The target is Ribonuclease P protein component 4 from Candidatus Methanomassiliicoccus intestinalis.

Target sequence: MTKKRISSKEIRHISIDRINTLMQMARNESRYGNYIRSKRYVELARKISNKTKTSIPKGDLYCKTCLSPLIPGMNCRVRLNSGHLCIHCLNCGKIIRTSYAYKKSD

Starting minibinder sequence: QSEFSFFDSDGEIDEEAARRAFRDFWRREGRKYGNISEEGAEKAFQEFLILFRIVRFDPEEIYIFFEALFEKYQ

Folding the sequences together gives this model.
């Protein structure tokens, strides 16, 4: 019996859709104060991301330390310092710094 | 008994038992997420199987994953 092989692109497409849905559900639960359930949704999204080798979209911010979804103005503060972005997770106190540089190729 | 008891004696997924568990979960829990069509339910279940073969979910993770499927397909 022959089983049709599913492509890597199709797996990643399904994975991205599931990750986005889980992260939206996580944000919704966090807004309602259901922090344990919210973190479980983030945990599952990370597991899918890792096992399917699919990056979590940048628009789905989360704290890698406490696994809370990050919602600016609610559970984190975002500051833009020259050349880098500082995100302060108010759930666990971790400060996440990421540099971004002007990047223009041509 | 585990809510998601759909593995055979070899530890492989029993697709028919898993589909029944998903449909039973949908009937019991799905009304709070809105109506999902039979076609949508089958598509959601097929996405579950595809990912389950790569990401071995434990029972709690299966429950969470089914909730996420209802969010997508309602």
């Amino acid at each position: 019996m022959t089983k049709k092989r599913i492509s890597s692109k199709e797996i990643r497409h399904i994975s991205i859709d599931r990750i986005n849905t889980l992260m939206q559900m996580a944000r919704n639960e966090s807004r309602y104060g259901n922090y344990i359930r919210s973190k479980r949704y983030v945990e599952l999204a990370r597991k899918i991301s890792n096992k399917t080798k699919t990056s979590i979209p940048k628009g789905d911010l989360y704290c890698k330390t406490c696994l809370s979804p990050l919602i600016p103005g609610m559970n984190c503060r975002v500051r833009l310092n020259s050349g880098h972005l500082c995100i302060h997770c108010l759930n666990c106190g971790k400060i996440i710094r990421t540099s971004y540089a002007y990047k223009k190729s041509d | 008994q585990s809510e998601f008891s759909f593995f055979d004696s070899d530890g492989e997924i029993d697709e028919e038992a898993a589909r029944r568990a998903f449909r039973d979960f949908w009937r019991r829990e799905g009304r709070k997420y809105g109506n999902i069509s039979e076609e949508g339910a089958e598509k959601a279940f097929q996405e579950f199987l595809i990912l389950f073969r790569i990401v071995r979910f434990d029972p709690e993770e299966i429950y969470i994953f089914f909730e996420a499927l209802f969010e997508k397909y309602q």

Every structure and outcome here is a computed prediction, not a measurement.

## Variant 1

Problem: What verdict would you give the binder mutations E67S, A68Y and L69V?

Solution: Very unfavourable; predicted binding drops sharply, so the start remains the working design. In helix 3, binder E67 bonds with target R37 and Y41, A68 rests on target L22 and M25, and L69 meets target R18. The variant cannot be placed reliably. Lost charge or a crowding tyrosine could be responsible.

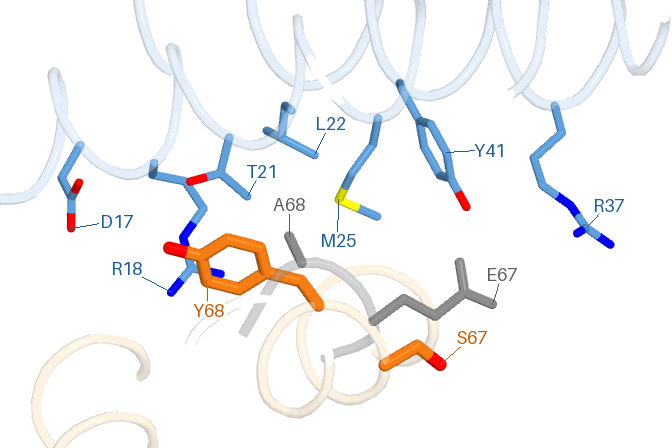
A68Y and E67S, with old side chains gray, new ones orange, and target residues including L22, M25, R37 and Y41 blue. Throughout, dashed lines are the polar contacts of just the one model drawn; the text counts only contacts that most of the models share.

## Variant 2

Problem: Consider I54F with A68E. Does the pair raise, lower or preserve binding?

Solution: It greatly lowers predicted binding. Binder I54, in helix 2, originally touches target I11 and K51. No dependable complex emerges, perhaps because the ring fits poorly or because glutamate brings charge to hydrophobic target L22 and M25.

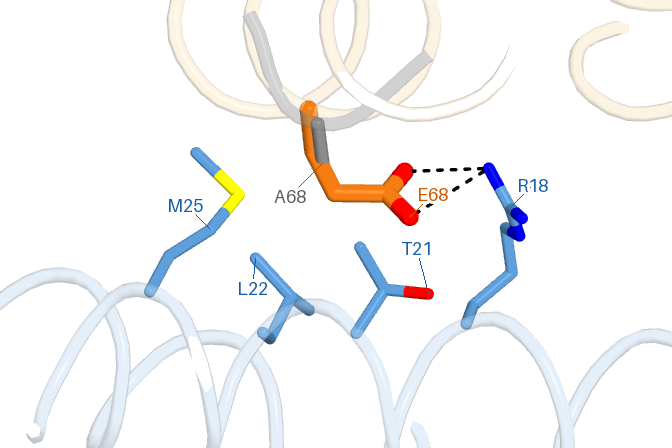
A68E with target R18, T21, L22 and M25.

## Variant 3

Problem: What consequence does E47D have for binding?

Solution: Essentially none is predicted, and the working design keeps E47. The shorter helix 2 side chain still touches target I14 but loses its salt bridge to target R18, suggesting that this bridge is dispensable here.

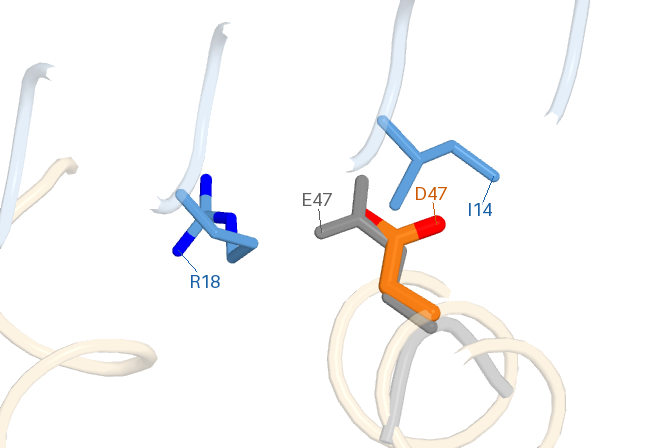
E47D with target I14 and R18.

## Variant 4

Problem: Do R56W, E61F and A68L together reduce binding?

Solution: Yes, predicted binding falls steeply. In the working design, target K47 bonds to the backbone of binder loop residue R56 and pairs with E61 of helix 3. The new arrangement is uncertain, but phenylalanine cannot supply that salt bridge, and leucine may overfill the space at 68.

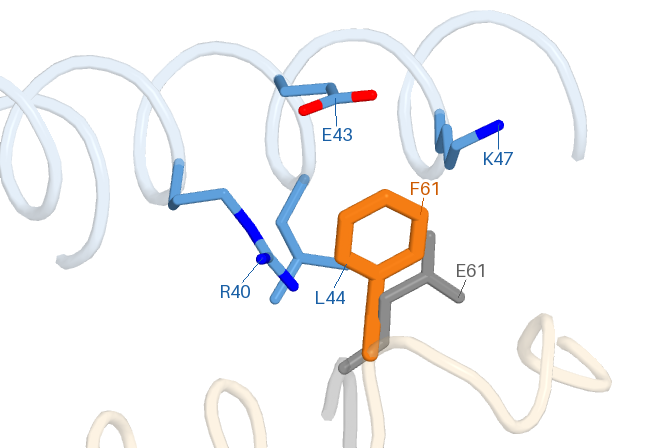
E61F with target R40, E43, L44 and K47.

## Variant 5

Problem: Suppose F57D and E71A were present. Would this be a poorer binder?

Solution: Yes, a much poorer one is predicted, with no trustworthy placement. Binder loop residue F57 ordinarily covers target L44 and I48, while E71 in helix 3 leans on target M25. An acid probably suits that hydrophobic patch badly, though trimming E71 may also contribute.

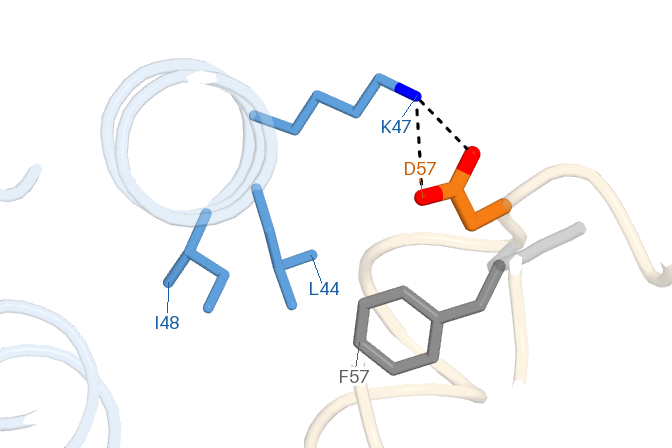
F57D with target L44, K47 and I48.

## Variant 6

Problem: Does the E67V variant outperform the working design?

Solution: No, it is predicted to underperform badly, and its position on the target is unresolved. Valine can form neither the salt bridge to target R37 nor the hydrogen bond to target Y41. Since this mutation stands alone, those polar links look important.

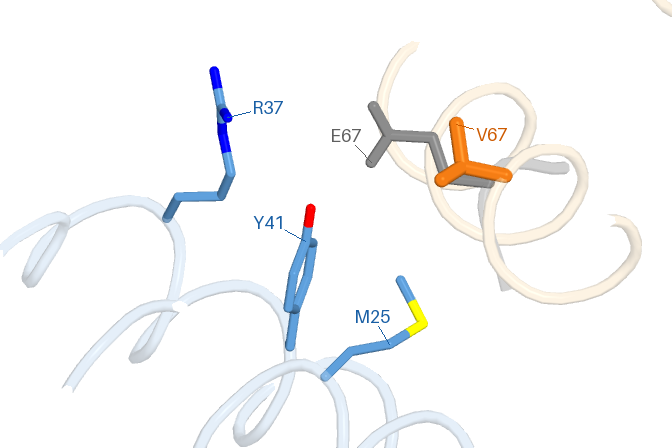
E67V with target M25, R37 and Y41.

## Variant 7

Problem: What is your verdict on I64K with F65Q?

Solution: Strongly unfavourable; computed binding goes down, leaving no credible pose. Both helix 3 residues originally press on target L44, with I64 also against target R40 and Y41, and F65 against target R18 and I48. Polar replacements probably spoil this packing, and lysine may repel the nearby arginine.

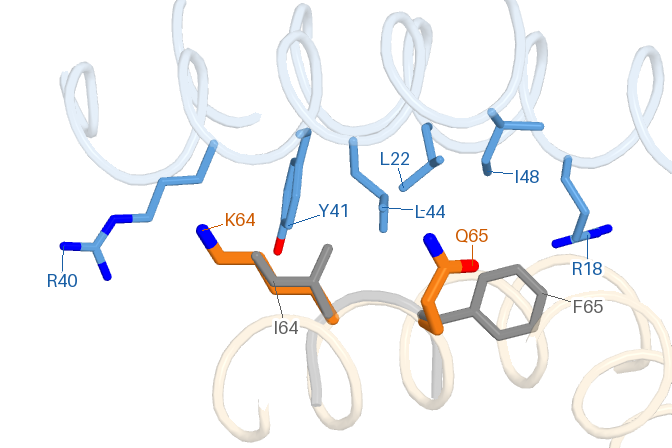
I64K and F65Q laid onto the earlier design's pose, with target R18, R40, Y41, L44 and I48.

## Variant 8

Problem: Take E47W with E61M. Does binding rise, fall or hold?

Solution: It is predicted to fall a long way. The binder gives up acids that pair with target R18 and K47, and its new contacts cannot be trusted. Variant 3 tolerates losing the first bridge, so suspicion falls on tryptophan's bulk or the loss of E61.

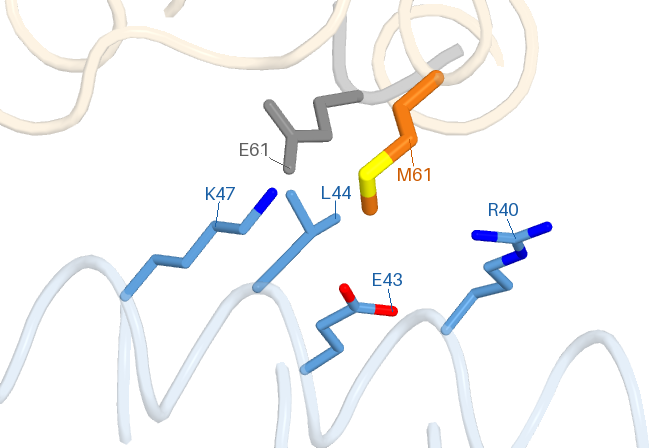
E61M with target R40, E43, L44 and K47.

## Variant 9

Problem: What does L69A do to binding?

Solution: Predicted binding becomes stronger, and L69A enters the working design. Leucine in helix 3 lies against target R18, whereas alanine only grazes it. Binder L51 also loses target R18, and binder F65 loses target L44 and I48. These losses do not explain the gain, though relief of crowding is conceivable.

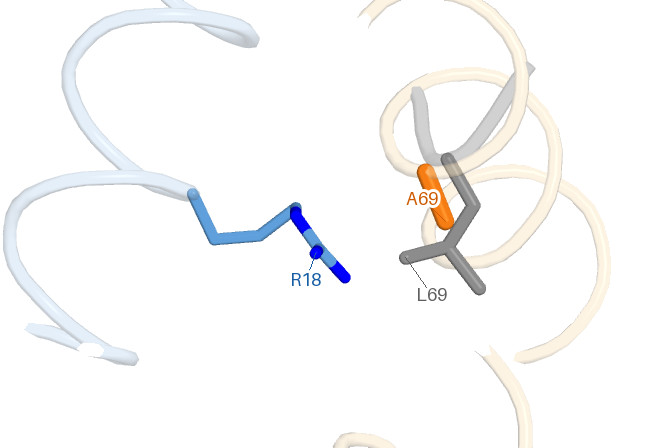
L69A with target R18.

## Variant 10

Problem: Does combining E60Y, E67F and A68W reduce binding?

Solution: Yes, severely in the prediction. Along helix 3, Y60 still touches target R40 but without a salt bridge, and F67 trades bonds to target R37 and Y41 for contact with target M25. W68 keeps that methionine but leaves target L22 for R18 and T21.

Elsewhere, binder A44 gains a backbone hydrogen bond to target R18, which binder L51 touches again. However, binder E47 nears the like-charged target D17, and binder F57 loses target I48. The added contacts apparently cannot compensate for the lost charge pairs.

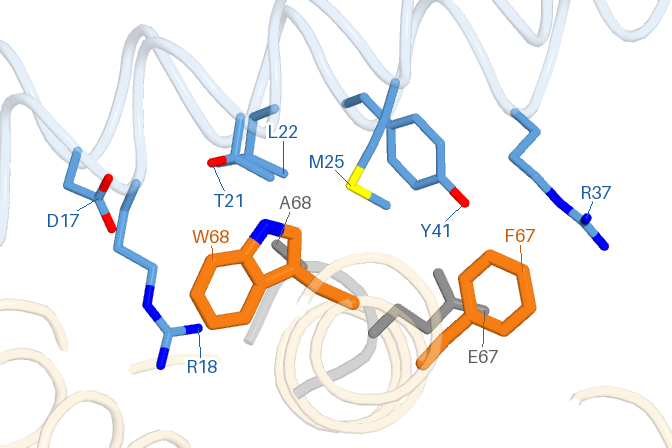
A68W and E67F with target R18, T21, L22, M25, R37 and Y41.

## Variant 11

Problem: Suppose the binder carried D10N and F65M. Would it bind more poorly?

Solution: No, it is predicted to bind better, and both mutations are kept. M65 retains target R18 and recovers target L44 and I48. Binder L51 gains target S15 and R18, and binder E61 adds a salt bridge to target R40. Flexible methionine may fit better than a rigid ring, although loop residue 10, with no lasting target contact before or after, could help indirectly.

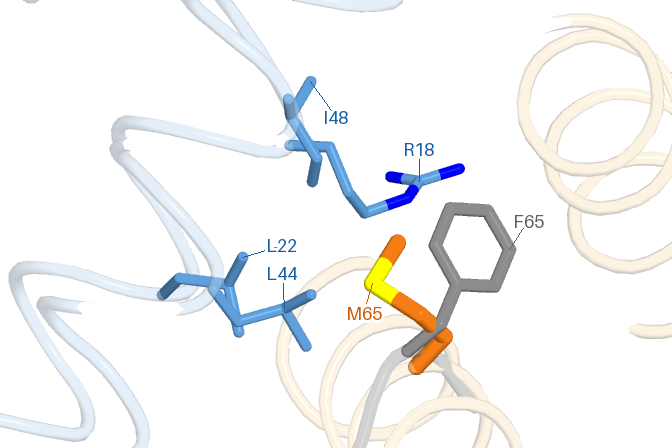
F65M with target R18, L22, L44 and I48.

## Variant 12

Problem: Does a variant with I50Q and E61H outperform the working design?

Solution: No, its predicted binding is far weaker, with no reliable bound arrangement. Beforehand, I50 in helix 2 nestles against target I6 and I14, and binder E61 bridges target R40 and K47. Glutamine is less hydrophobic and histidine lacks negative charge, so either could be costly.

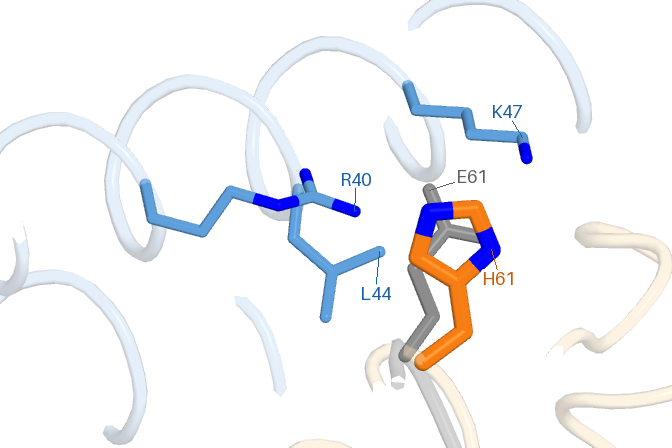
E61H laid onto the earlier design's pose, with target R40, L44 and K47.

## Variant 13

Problem: How would you judge F22M, G40Q and E47D together?

Solution: Favourably; predicted binding goes up, and all three join the working design. This time D47 keeps both target I14 and the bridge to target R18, while binder E67 gains contact with target M25. Binder positions 22 (helix 1) and 40 (helix 2) make no persistent target contact in either form. Since E47D alone is neutral in variant 3, they may act through the fold; glutamine generally suits helices better than glycine.

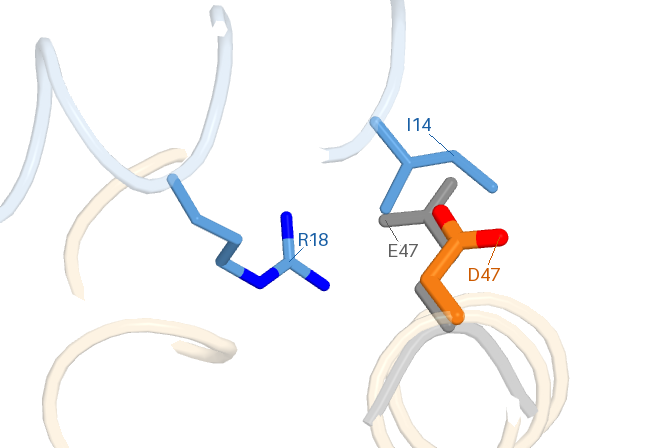
E47D with target I14 and R18.

## Variant 14

Problem: Consider R56I. Does it raise, lower or preserve binding?

Solution: It lowers predicted binding drastically, leaving the complex uncertain. Binder R56 now only brushes target K47, so contacts do not explain the result. Perhaps the loop's shape cannot accommodate a branched, hydrophobic residue.

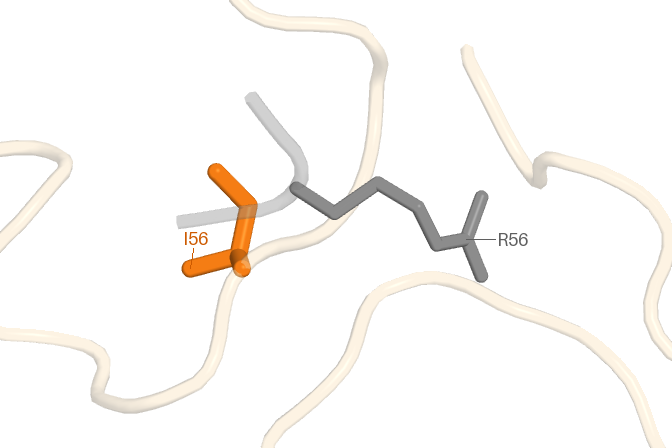
R56I laid onto the earlier design's pose, with no target residue close enough to draw.

## Variant 15

Problem: What follows for binding from D47L, F48Y and E60Y?

Solution: Modelled binding becomes much weaker. L47 and Y60 still touch target I14 and R40 respectively, but the bridges to target R18 and R40 vanish. In helix 2, position 48 loses its glancing contact with target R18. Target K47 gains a backbone hydrogen bond with binder R56 but loses packing with binder E61, while binder E71 reaches target T21. Removing acids from opposite a basic surface is a plausible cause.

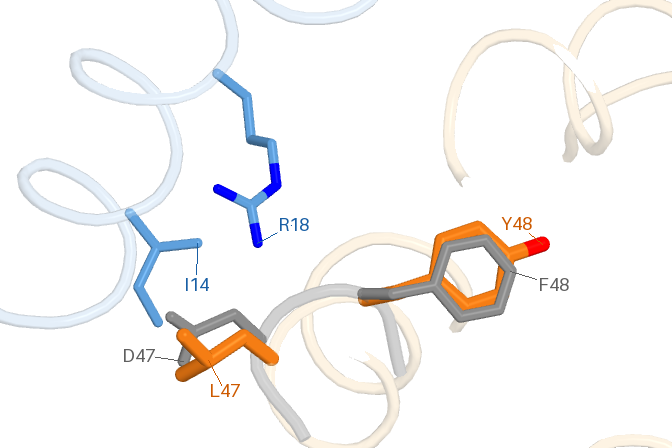
D47L and F48Y with target I14 and R18.

## Variant 16

Problem: Does I50V reduce binding?

Solution: No, predicted binding roughly holds, and the working design keeps I50. Valine reaches the same target residues, I6 and I14, so a slightly smaller hydrophobic side chain seems sufficient.

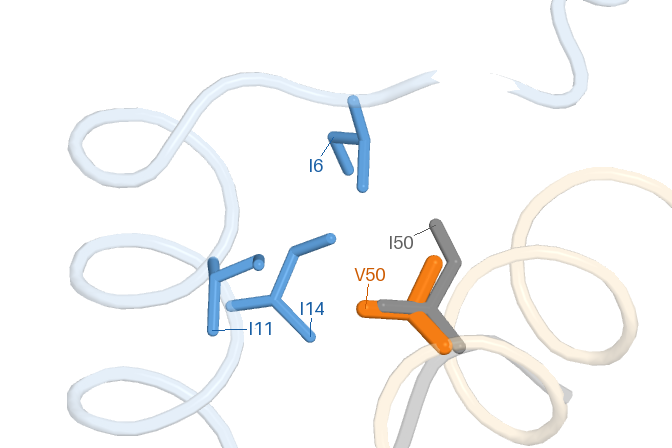
I50V with target I6, I11 and I14.

## What the target wants

The best design is variant 13, carrying D10N, F22M, G40Q, E47D, F65M and L69A. It is predicted to bind far better than the start, with a confidently modelled interface.

Final sequence: QSEFSFFDSNGEIDEEAARRAMRDFWRREGRKYGNISEEQAEKAFQDFLILFRIVRFDPEEIYIMFEAAFEKYQ

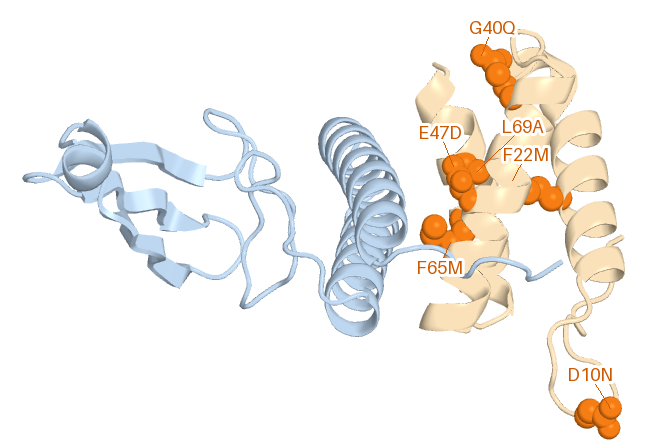
The whole final complex, with the target pale blue, the binder pale orange and side chains that differ from the start as orange spheres.

The predictions favor a hydrophobic centre bordered by acids. Binder I50, L51 and I54 cover the region around target I6, I11 and I14, with valine also acceptable at 50. Binder V55, F57, I64 and M65 cover the patch around target L44 and I48. Among the acids, binder E67 has the clearest support, pairing with target R37 and Y41. Binder E60 and E61 bridge target R40 and K47, though their replacements appear only in combinations. Either acid serves at binder position 47.

The predictions also favor alanine at binder positions 68 and 69, although every larger residue at 68 comes with other mutations. They argue against replacing the interface acids with hydrophobic residues, putting polar groups into the hydrophobic centre, and exchanging binder R56 for isoleucine, however little that arginine touches the target.